# Nanobody swaps against ribosomal RNA large subunit methyltransferase H

Target, ribosomal RNA large subunit methyltransferase H from Bacteroidota: MKVVFLVTGKDAEQWITVGVEKYSGRIGKYVPFEYVVIPEVRQKKTINDAAVVKEKEGVALLNRIQDSDYLVLLDQRGNKHTSESFAEWFQGMMNRSLKRCVFVAGGAWGFSEKVYQRANFMLSLSDMTFNHQVIRIMFLEQLYRALTILRGEPYHHE

Starting nanobody, numbered sequentially and not by an antibody scheme: EVQLVESGGGVVQPGGSLRLSCAASGFSIENYILYWYRQAAGIERELIASIMDGRPPYYVDSVKGRFTISRDNSENTMYLQMNSLRAEDTGLYYCAAKDLSSPDGRSYWGQGTLVTVSS

Backbone model:
């Protein structure tokens, strides 16, 4: 199973980019892994039109999704996990005949309705609200942690 | 057994109002994304409104300001209040529910309720 982490929005701050590269490299040693950034769509109108930006970001995102993909949205309203239960859930995904499992972190405006209609699952990393770029690092660190739990490696200590 | 059952459709004059209901059984609607779709003759199903806890309702432009989606989790029922109805609102109205809380999650559909707006 290949894991894809797909993000929409602006280029991240440098410290976010470094963190993403670090954890992506670690994850890539365990599973086939790809990190994809979909560029932000710039509007010329006077104010950010959240509905228009959401819709355009949704089209761009869905153009990268294959019909057979298992699509997971990172969304605060999604399922909550402990690190151990997330590892168990991820093992369950690997035990399926999935070619690709695609995790998506949205832009500042969230997901379009068409993205929710296509999605297979929603995952919550926390009940707290976090910056959309910080979420990228949080997800990757939790995915890496899950992989170390599944291999019995000494990263996770709780 | 999981079911969605629409009711409240009928024949109405232009400018009139109808209230559609979508009663769910076999699951709690609280953790689902709920939808209303409309299908006019010869046209594909069109999403017209959606509702999910913790998010403002979505409406397609053609019904915005005229239609109101709501839910009552204690009655396990979703509603569509349709005001200022027009001839182009004629069609079969479906409710749907999508489960994004289970790895094997599914979409459920109602049978539809007919709305006819005729002069």
């Amino acid at each position: 199973m290949k894991v894809v982490f797909l993000v929409t929005g602006k280029d991240a701050e440098q410290w976010i980019t470094v963190g993403v590269e670090k954890y992506s490299g670690r994850i890539g040693k365990y599973v086939p892994f790809e990190y994809v950034v979909i560029p932000e769509v710039r509007q010329k109108k006077t104010i950010n039109d959240a509905a228009v930006v959401k819709e355009k970001e949704g089209v761009a995102l869905l153009n990268r999704i294959q019909d057979s993909d298992y699509l997971v949205l990172l969304d605060q309203r999604g399922n909550k996990h402990t690190s151990e239960s997330f590892a168990e859930w991820f093992q369950g995904m690997m035990n399926r005949s999935l070619k690709r499992c695609v995790f998506v972190a949205g832009g500042a405006w969230g997901f379009s309705e068409k993205v929710y209609q296509r999605a297979n699952f929603m995952l919550s990393l926390s009940d707290m609200t976090f910056n959309h770029q910080v979420i990228r690092i949080m997800f990757l660190e939790q995915l890496y942690r899950a992989l170390t739990i599944l291999r019995g490696e000494p990263y996770h200590h709780e | 057994e999981v079911q969605l059952v629409e009711s409240g459709g009928g024949v109405v004059q232009p400018g009139g109002s109808l209230r559609l209901s979508c009663a769910a059984s076999g699951f709690s609607i609280e953790n689902y994304i709920l939808y209303w779709y409309r299908q006019a003759a010869g046209i594909e199903r069109e999403l017209i409104a959606s509702i999910m806890d913790g998010r403002p309702p979505y409406y397609v432009d053609s019904v915005k300001g005229r239609f109101t989606i709501s839910r009552d989790n204690s009655e396990n029922t979703m509603y569509l209040q349709m005001n200022s109805l027009r001839a182009e609102d004629t069609g079969l109205y479906y409710c749907a529910a999508k489960d994004l809380s289970s790895p094997d999650g599914r979409s459920y559909w109602g049978q539809g309720t007919l709305v006819t707006v005729s002069s």

All structures and outcomes here come from a model's predictions, and none is measured in an experiment.

## CDR2 beside the target's Arg77

Design 1. What does R55D, a charge reversal in CDR2, do to the starting nanobody?

Result: Predicted affinity falls. The binder's Arg55 forms a salt bridge with target Glu113 and lies against Tyr116 and the like-charged Arg77. Asp55 pairs with Arg77 but gives up Glu113 and Tyr116, and the backbone of binder Gly54 loses its hydrogen bond to Arg77. Relieving the repulsion apparently does not repay these losses, and the starting sequence remains the baseline.

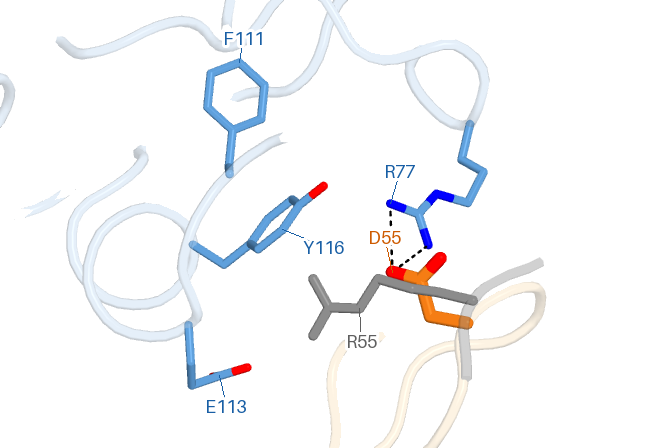
R55D, with the old side chain in gray, the new one in orange, and target Arg77, Phe111, Glu113 and Tyr116 in blue. Each close-up shows one of several predicted models, with close polar atoms joined by dashes; the text goes by what most predictions agree on, which may be fewer bonds.

Design 2. How does M52L, a swap between hydrophobic residues in CDR2, compare with the baseline?

Result: The design is less likely to bind, by the model. The binder's Met52 rests against target Arg77, Tyr116 and Met122, whereas leucine only grazes Arg77. The shorter, branched side chain probably cannot span this patch. Although binder Leu47 gains a contact with target Gln117, the swap is dropped.

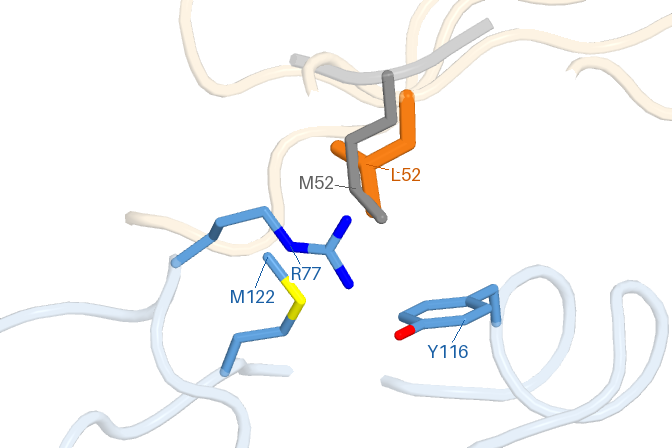
M52L beside target Arg77, Tyr116 and Met122.

## CDR3 along the target's loops and strand

Design 3. What follows when S101L puts a larger, nonpolar side chain in CDR3?

Result: Predicted affinity is about the same. The backbone of binder Ser101 hydrogen-bonds to target Asn79, while Leu101 leans on Gly78 instead. Binder Asp53 also gains a backbone hydrogen bond to target Arg77. Gains and losses seem to cancel, so the baseline keeps serine.

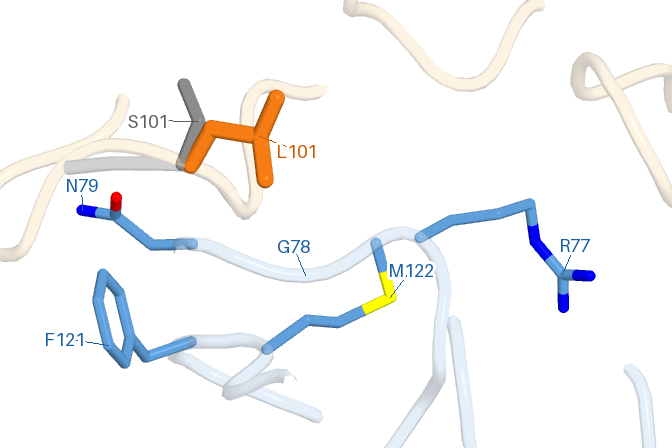
S101L near target Arg77, Gly78 and Asn79.

Design 4. What is the effect of an aromatic ring at the neighboring position, L100F?

Result: The swap is expected to reduce affinity. Both binder side chains contact the target from Ala119 to Met122, but Phe100 trades leucine's backbone-to-backbone hydrogen bond with Met122 for a bond to Asn79. Binder Gly54 and Ser101 also lose their backbone bonds to the target. The bulkier ring may push the loop out of register, and Leu100 stays.

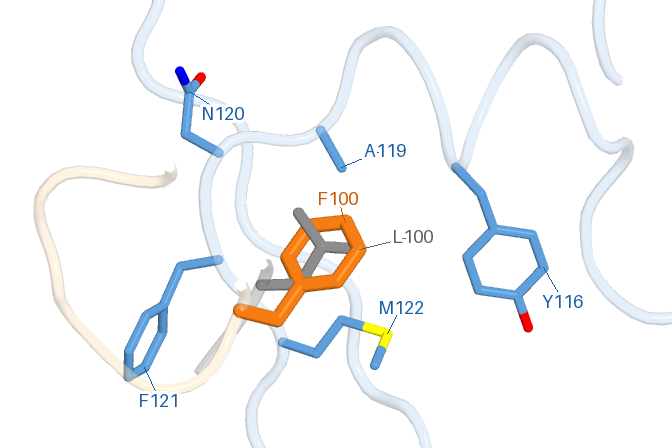
L100F with target Tyr116 and the stretch from Ala119 to Met122.

Design 5. How does the nanobody respond to a polar ring in CDR3, S101H?

Result: Predicted affinity rises. Where binder Ser101 offers only a backbone bond to target Asn79, histidine lies against Gly78 and hydrogen-bonds to the backbone of Arg77. Leucine reaches Gly78 without benefit, which suggests that the flat ring, its hydrogen bond or both make the difference. S101H enters the baseline.

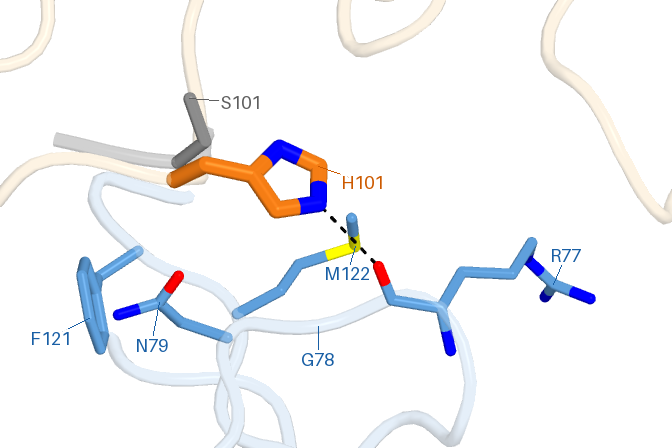
S101H alongside target Arg77, Gly78 and Asn79.

## CDR1 at the target's helix

Design 6. What happens when Y35W enlarges an aromatic residue in CDR1?

Result: The predicted effect is positive. The binder's Tyr35 contacts only target Gln117. Trp35 keeps that contact, extends to Tyr116 and hydrogen-bonds to Glu113, while binder Pro103 settles against target Phe121. An indole plausibly suits this helix because it combines a broad face with an NH that can donate to a carboxylate. Y35W is carried forward with S101H.

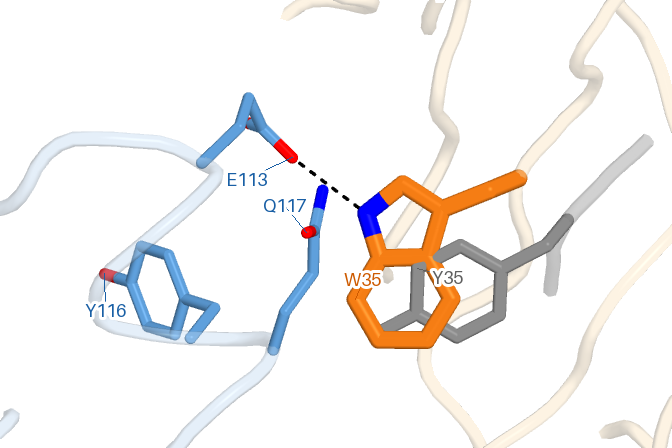
Y35W facing target Glu113, Tyr116 and Gln117.

## CDR3 around the target's Met122

Design 7. What does H101W, which exchanges histidine's ring for a fused pair, do in CDR3?

Result: This design is more likely to bind, by the model. In the current baseline, binder His101 touches target Gly78 and Asn79, bonds to the Arg77 backbone and uses its own backbone to bond to Asn79. Trp101 preserves all of this and also reaches Met122. That added nonpolar contact is the likely benefit. The baseline now carries Y35W/H101W.

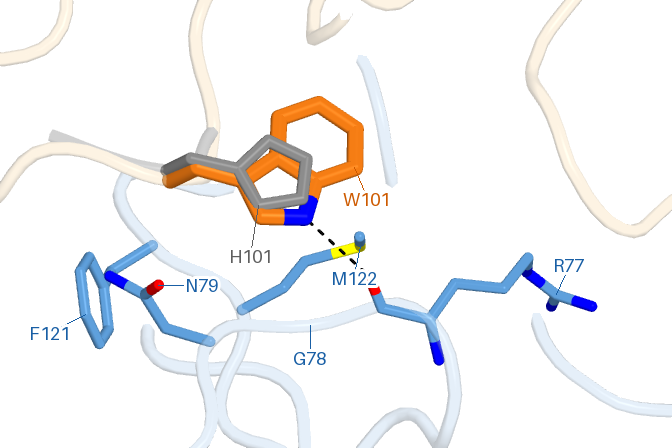
H101W among target Arg77, Gly78, Asn79 and Met122.

Design 8. How does L100I, replacing a CDR3 leucine with its isomer, fare?

Result: Predicted affinity falls sharply. Binder Ile100 retains the contacts with target Asn120 and Met122, including the backbone bond, but exchanges Ala119 for Phe121. Binder Gly54 loses its bond to target Arg77. These modest shifts do not explain so large a drop, though branching next to the backbone may fit poorly here. The baseline is unchanged.

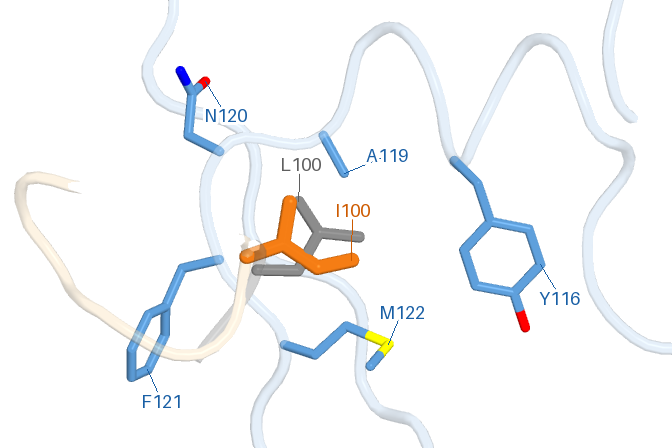
L100I next to target Ala119, Asn120, Phe121 and Met122.

Design 9. What comes of a positive charge at the same site, L100R?

Result: The design is far less likely to bind, by the model, and is set aside. Binder Leu100 nestles against target Ala119, Asn120 and Met122, but with arginine the nanobody cannot be placed reliably, so there are no new contacts to compare. A long, charged side chain may be hard to bury in leucine's place.

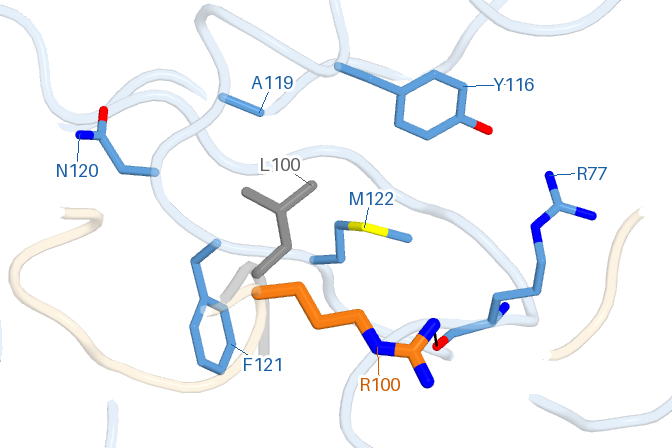
L100R with target Arg77, Tyr116 and residues Ala119 to Met122.

## CDR2 around the target's Glu113

Design 10. What changes when Y58L removes an aromatic ring from CDR2?

Result: The predicted effect is neutral. Leucine lies against target Glu113, as the binder's Tyr58 does. Elsewhere, binder Leu100 picks up target Tyr116 and Phe121, and binder Gly54 loses its bond to target Arg77. The ring appears dispensable, but with no clear gain the baseline retains tyrosine.

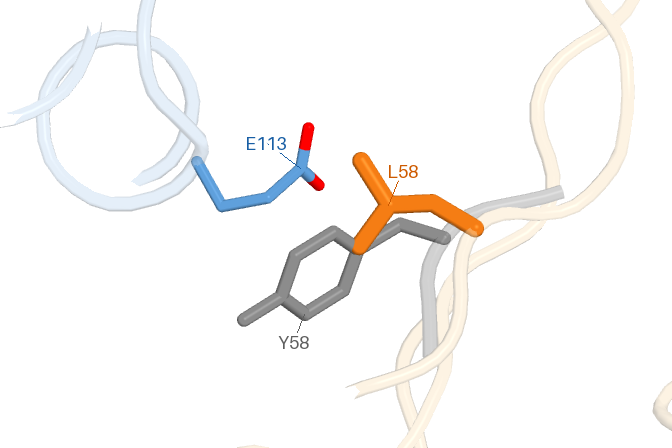
Y58L beside target Glu113.

Design 11. How does R55F, trading a CDR2 charge for a ring, affect the prediction?

Result: The swap is expected to reduce affinity greatly. Binder Arg55's salt bridge with target Glu113 gives way to a contact between Phe55 and target Arg77. Binder Gly54 again loses its bond, while binder Tyr37 gains contact with target Gln117. Aspartate and phenylalanine both forfeit the Glu113 bridge, pointing to that pairing as arginine's main contribution. Arg55 stays.

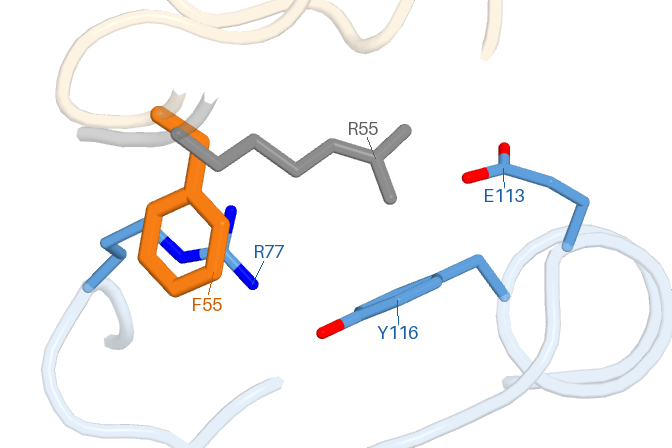
R55F near target Arg77, Glu113 and Tyr116.

## CDR3 near the target's Arg96

Design 12. What does P103Y do by replacing a proline in CDR3?

Result: The predicted effect is negative. Both binder residues make backbone hydrogen bonds to target Tyr70 and Arg96, but tyrosine leaves proline's partner, Phe121, for Trp89, Met93 and Arg96. The contacts alone do not account for the decline. Proline's rigidity may help hold the loop in shape, and it remains in the baseline.

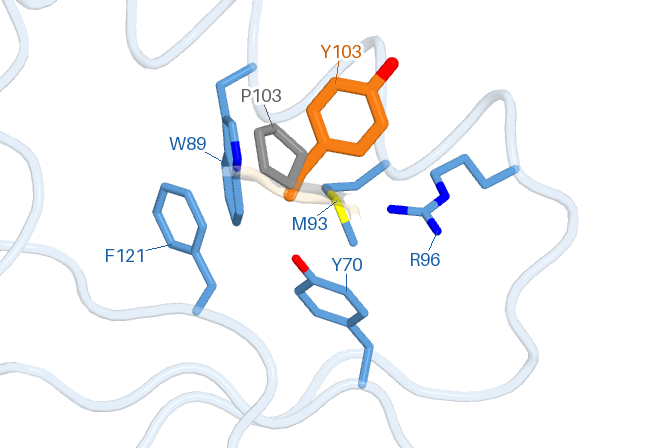
P103Y among target Tyr70, Trp89, Met93, Arg96 and Phe121.

## The CDRs across the target's helix and Arg77 loop

Design 13. What is the effect of Y58F, which deletes a hydroxyl in CDR2?

Result: Predicted affinity is essentially unchanged, and so the baseline stands. Binder Phe58 touches target Glu113 just as tyrosine does, suggesting that the hydroxyl adds little. The bond from binder Gly54 to target Arg77 disappears, as with Y58L, so its loss alone probably does not explain the declines in other designs.

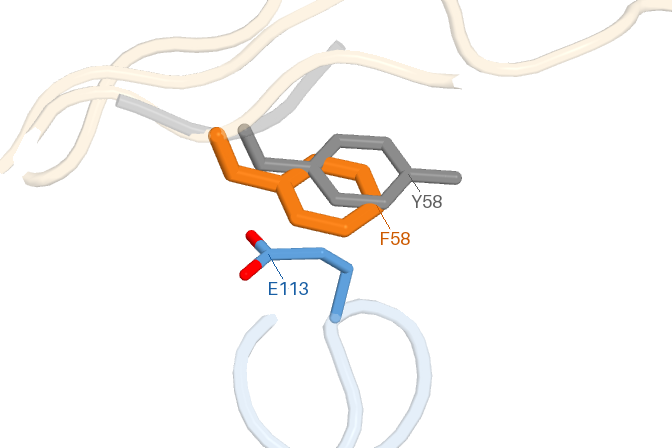
Y58F next to target Glu113.

Design 14. What happens when W101S restores the starting CDR3 residue while Trp35 is present?

Result: Predicted affinity falls. Binder Trp101 covers target Gly78, Asn79 and Met122 and hydrogen-bonds to Arg77 and Asn79, whereas serine merely brushes Asn79 and Phe121. A new contact between binder Leu100 and target Phe121 does not appear to compensate. Trp101 is kept.

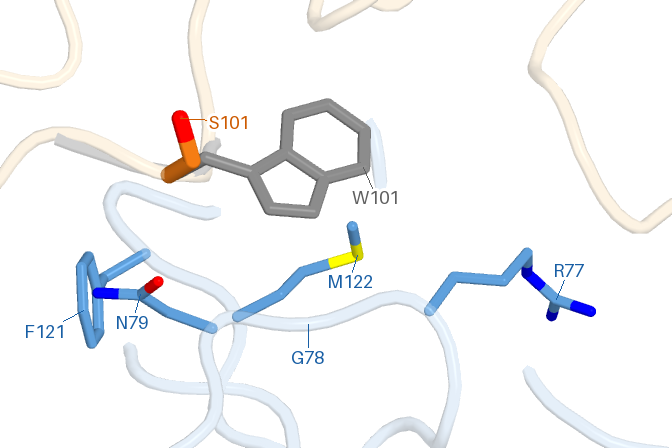
W101S with target Arg77, Gly78, Asn79, Phe121 and Met122.

Design 15. How does a flexible amide in CDR1, W35Q, compare with the indole?

Result: The predicted effect is strongly negative. Binder Trp35 bonds to target Glu113 and lies across Tyr116 and Gln117, but glutamine only skims Glu113 and Gln117. Binder Leu47 and Leu100 gain contacts with target Gln117 and Phe121, respectively. Glutamine can donate hydrogen bonds, yet that seems insufficient without the ring's size and shape. The swap is discarded.

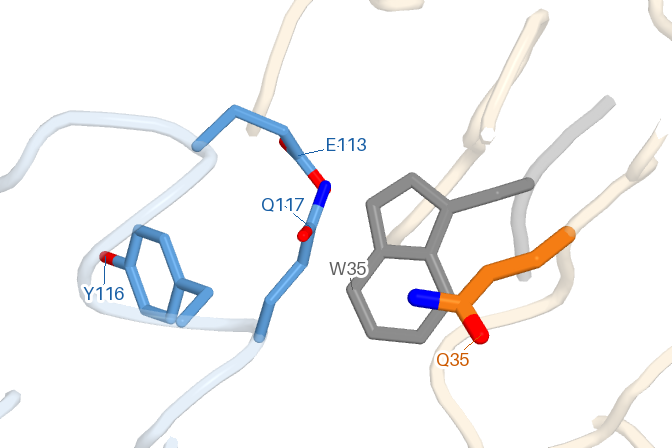
W35Q opposite target Glu113, Tyr116 and Gln117.

Design 16. What does a flexible nonpolar chain, W35M, do at that position?

Result: It is expected to reduce affinity, though less than glutamine. Binder Met35 loses tryptophan's hold on target Glu113 and Tyr116 and makes only glancing contact with Gln117. Binder Leu47 and Leu100 gain the same contacts as with W35Q. Hydrophobicity may soften the loss, although the contacts do not show how. The baseline keeps Trp35.

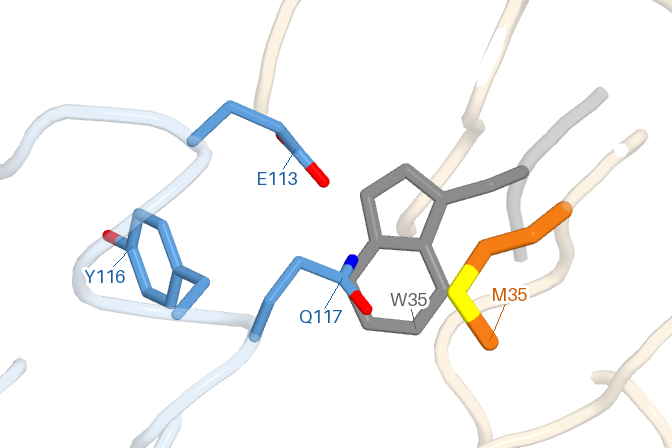
W35M beside target Glu113, Tyr116 and Gln117.

Design 17. What follows when M52G removes a CDR2 side chain altogether?

Result: Predicted affinity falls steeply. Binder Met52 spans target Arg77, Tyr116 and Met122, while glycine makes no lasting contact. Binder Gly54 loses its bond to target Arg77, and binder Leu100 gains target Phe121. The drop is larger than with leucine, plausibly because glycine both leaves a gap and loosens the loop. Met52 stays.

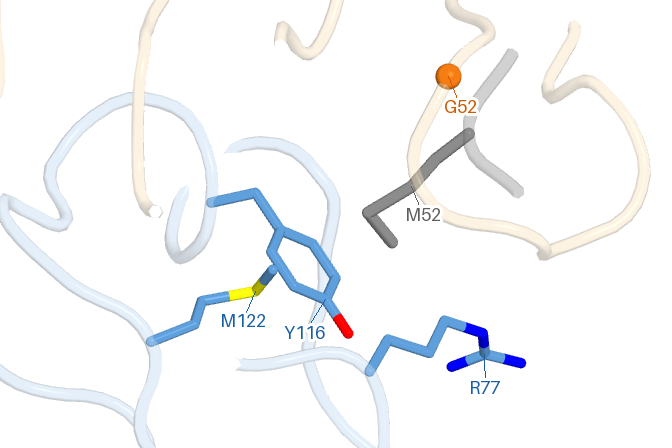
M52G near target Arg77, Tyr116 and Met122.

## The whole interface

The best design overall is Design 7, carrying Y35W/H101W. By the model, it is far more likely to bind than the starting nanobody, and its interface is predicted with confidence.

Final sequence: EVQLVESGGGVVQPGGSLRLSCAASGFSIENYILWWYRQAAGIERELIASIMDGRPPYYVDSVKGRFTISRDNSENTMYLQMNSLRAEDTGLYYCAAKDLWSPDGRSYWGQGTLVTVSS

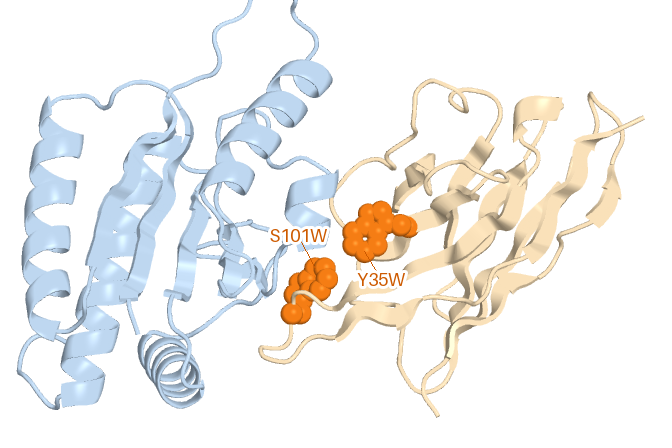
The final complex, with the target in pale blue, the binder in pale orange and the Y35W/H101W side chains as orange spheres.

The predictions favor large rings that can also hydrogen-bond at binder positions 35 and 101. Trp35 meets the target helix at Glu113, Tyr116 and Gln117, while Trp101 covers the target loop from Arg77 to Asn79 and reaches Met122. They also favor a long, flexible methionine at binder position 52, leucine at 100 with its backbone paired to target Met122, a positive charge at 55 for target Glu113, and proline over tyrosine at 103. Position 58 is tolerant, accepting tyrosine, phenylalanine or leucine.

Other modelled contacts are not tested by any swap. These include hydrogen bonds from binder Tyr37 to target Gln117, from binder Ser50 to target Glu113 and from binder Lys98 to the target backbone at Gln117 and Ala119, along with a salt bridge from binder Asp104 to target Arg96.

In the binder, the predictions argue against shrinking positions 35, 52 or 101, removing or reversing the charge at 55, and changing the shape or charge of Leu100. Even conservative swaps such as M52L and L100I are expected to reduce affinity, so at these sites the fit of a side chain appears to matter as well as its chemical class.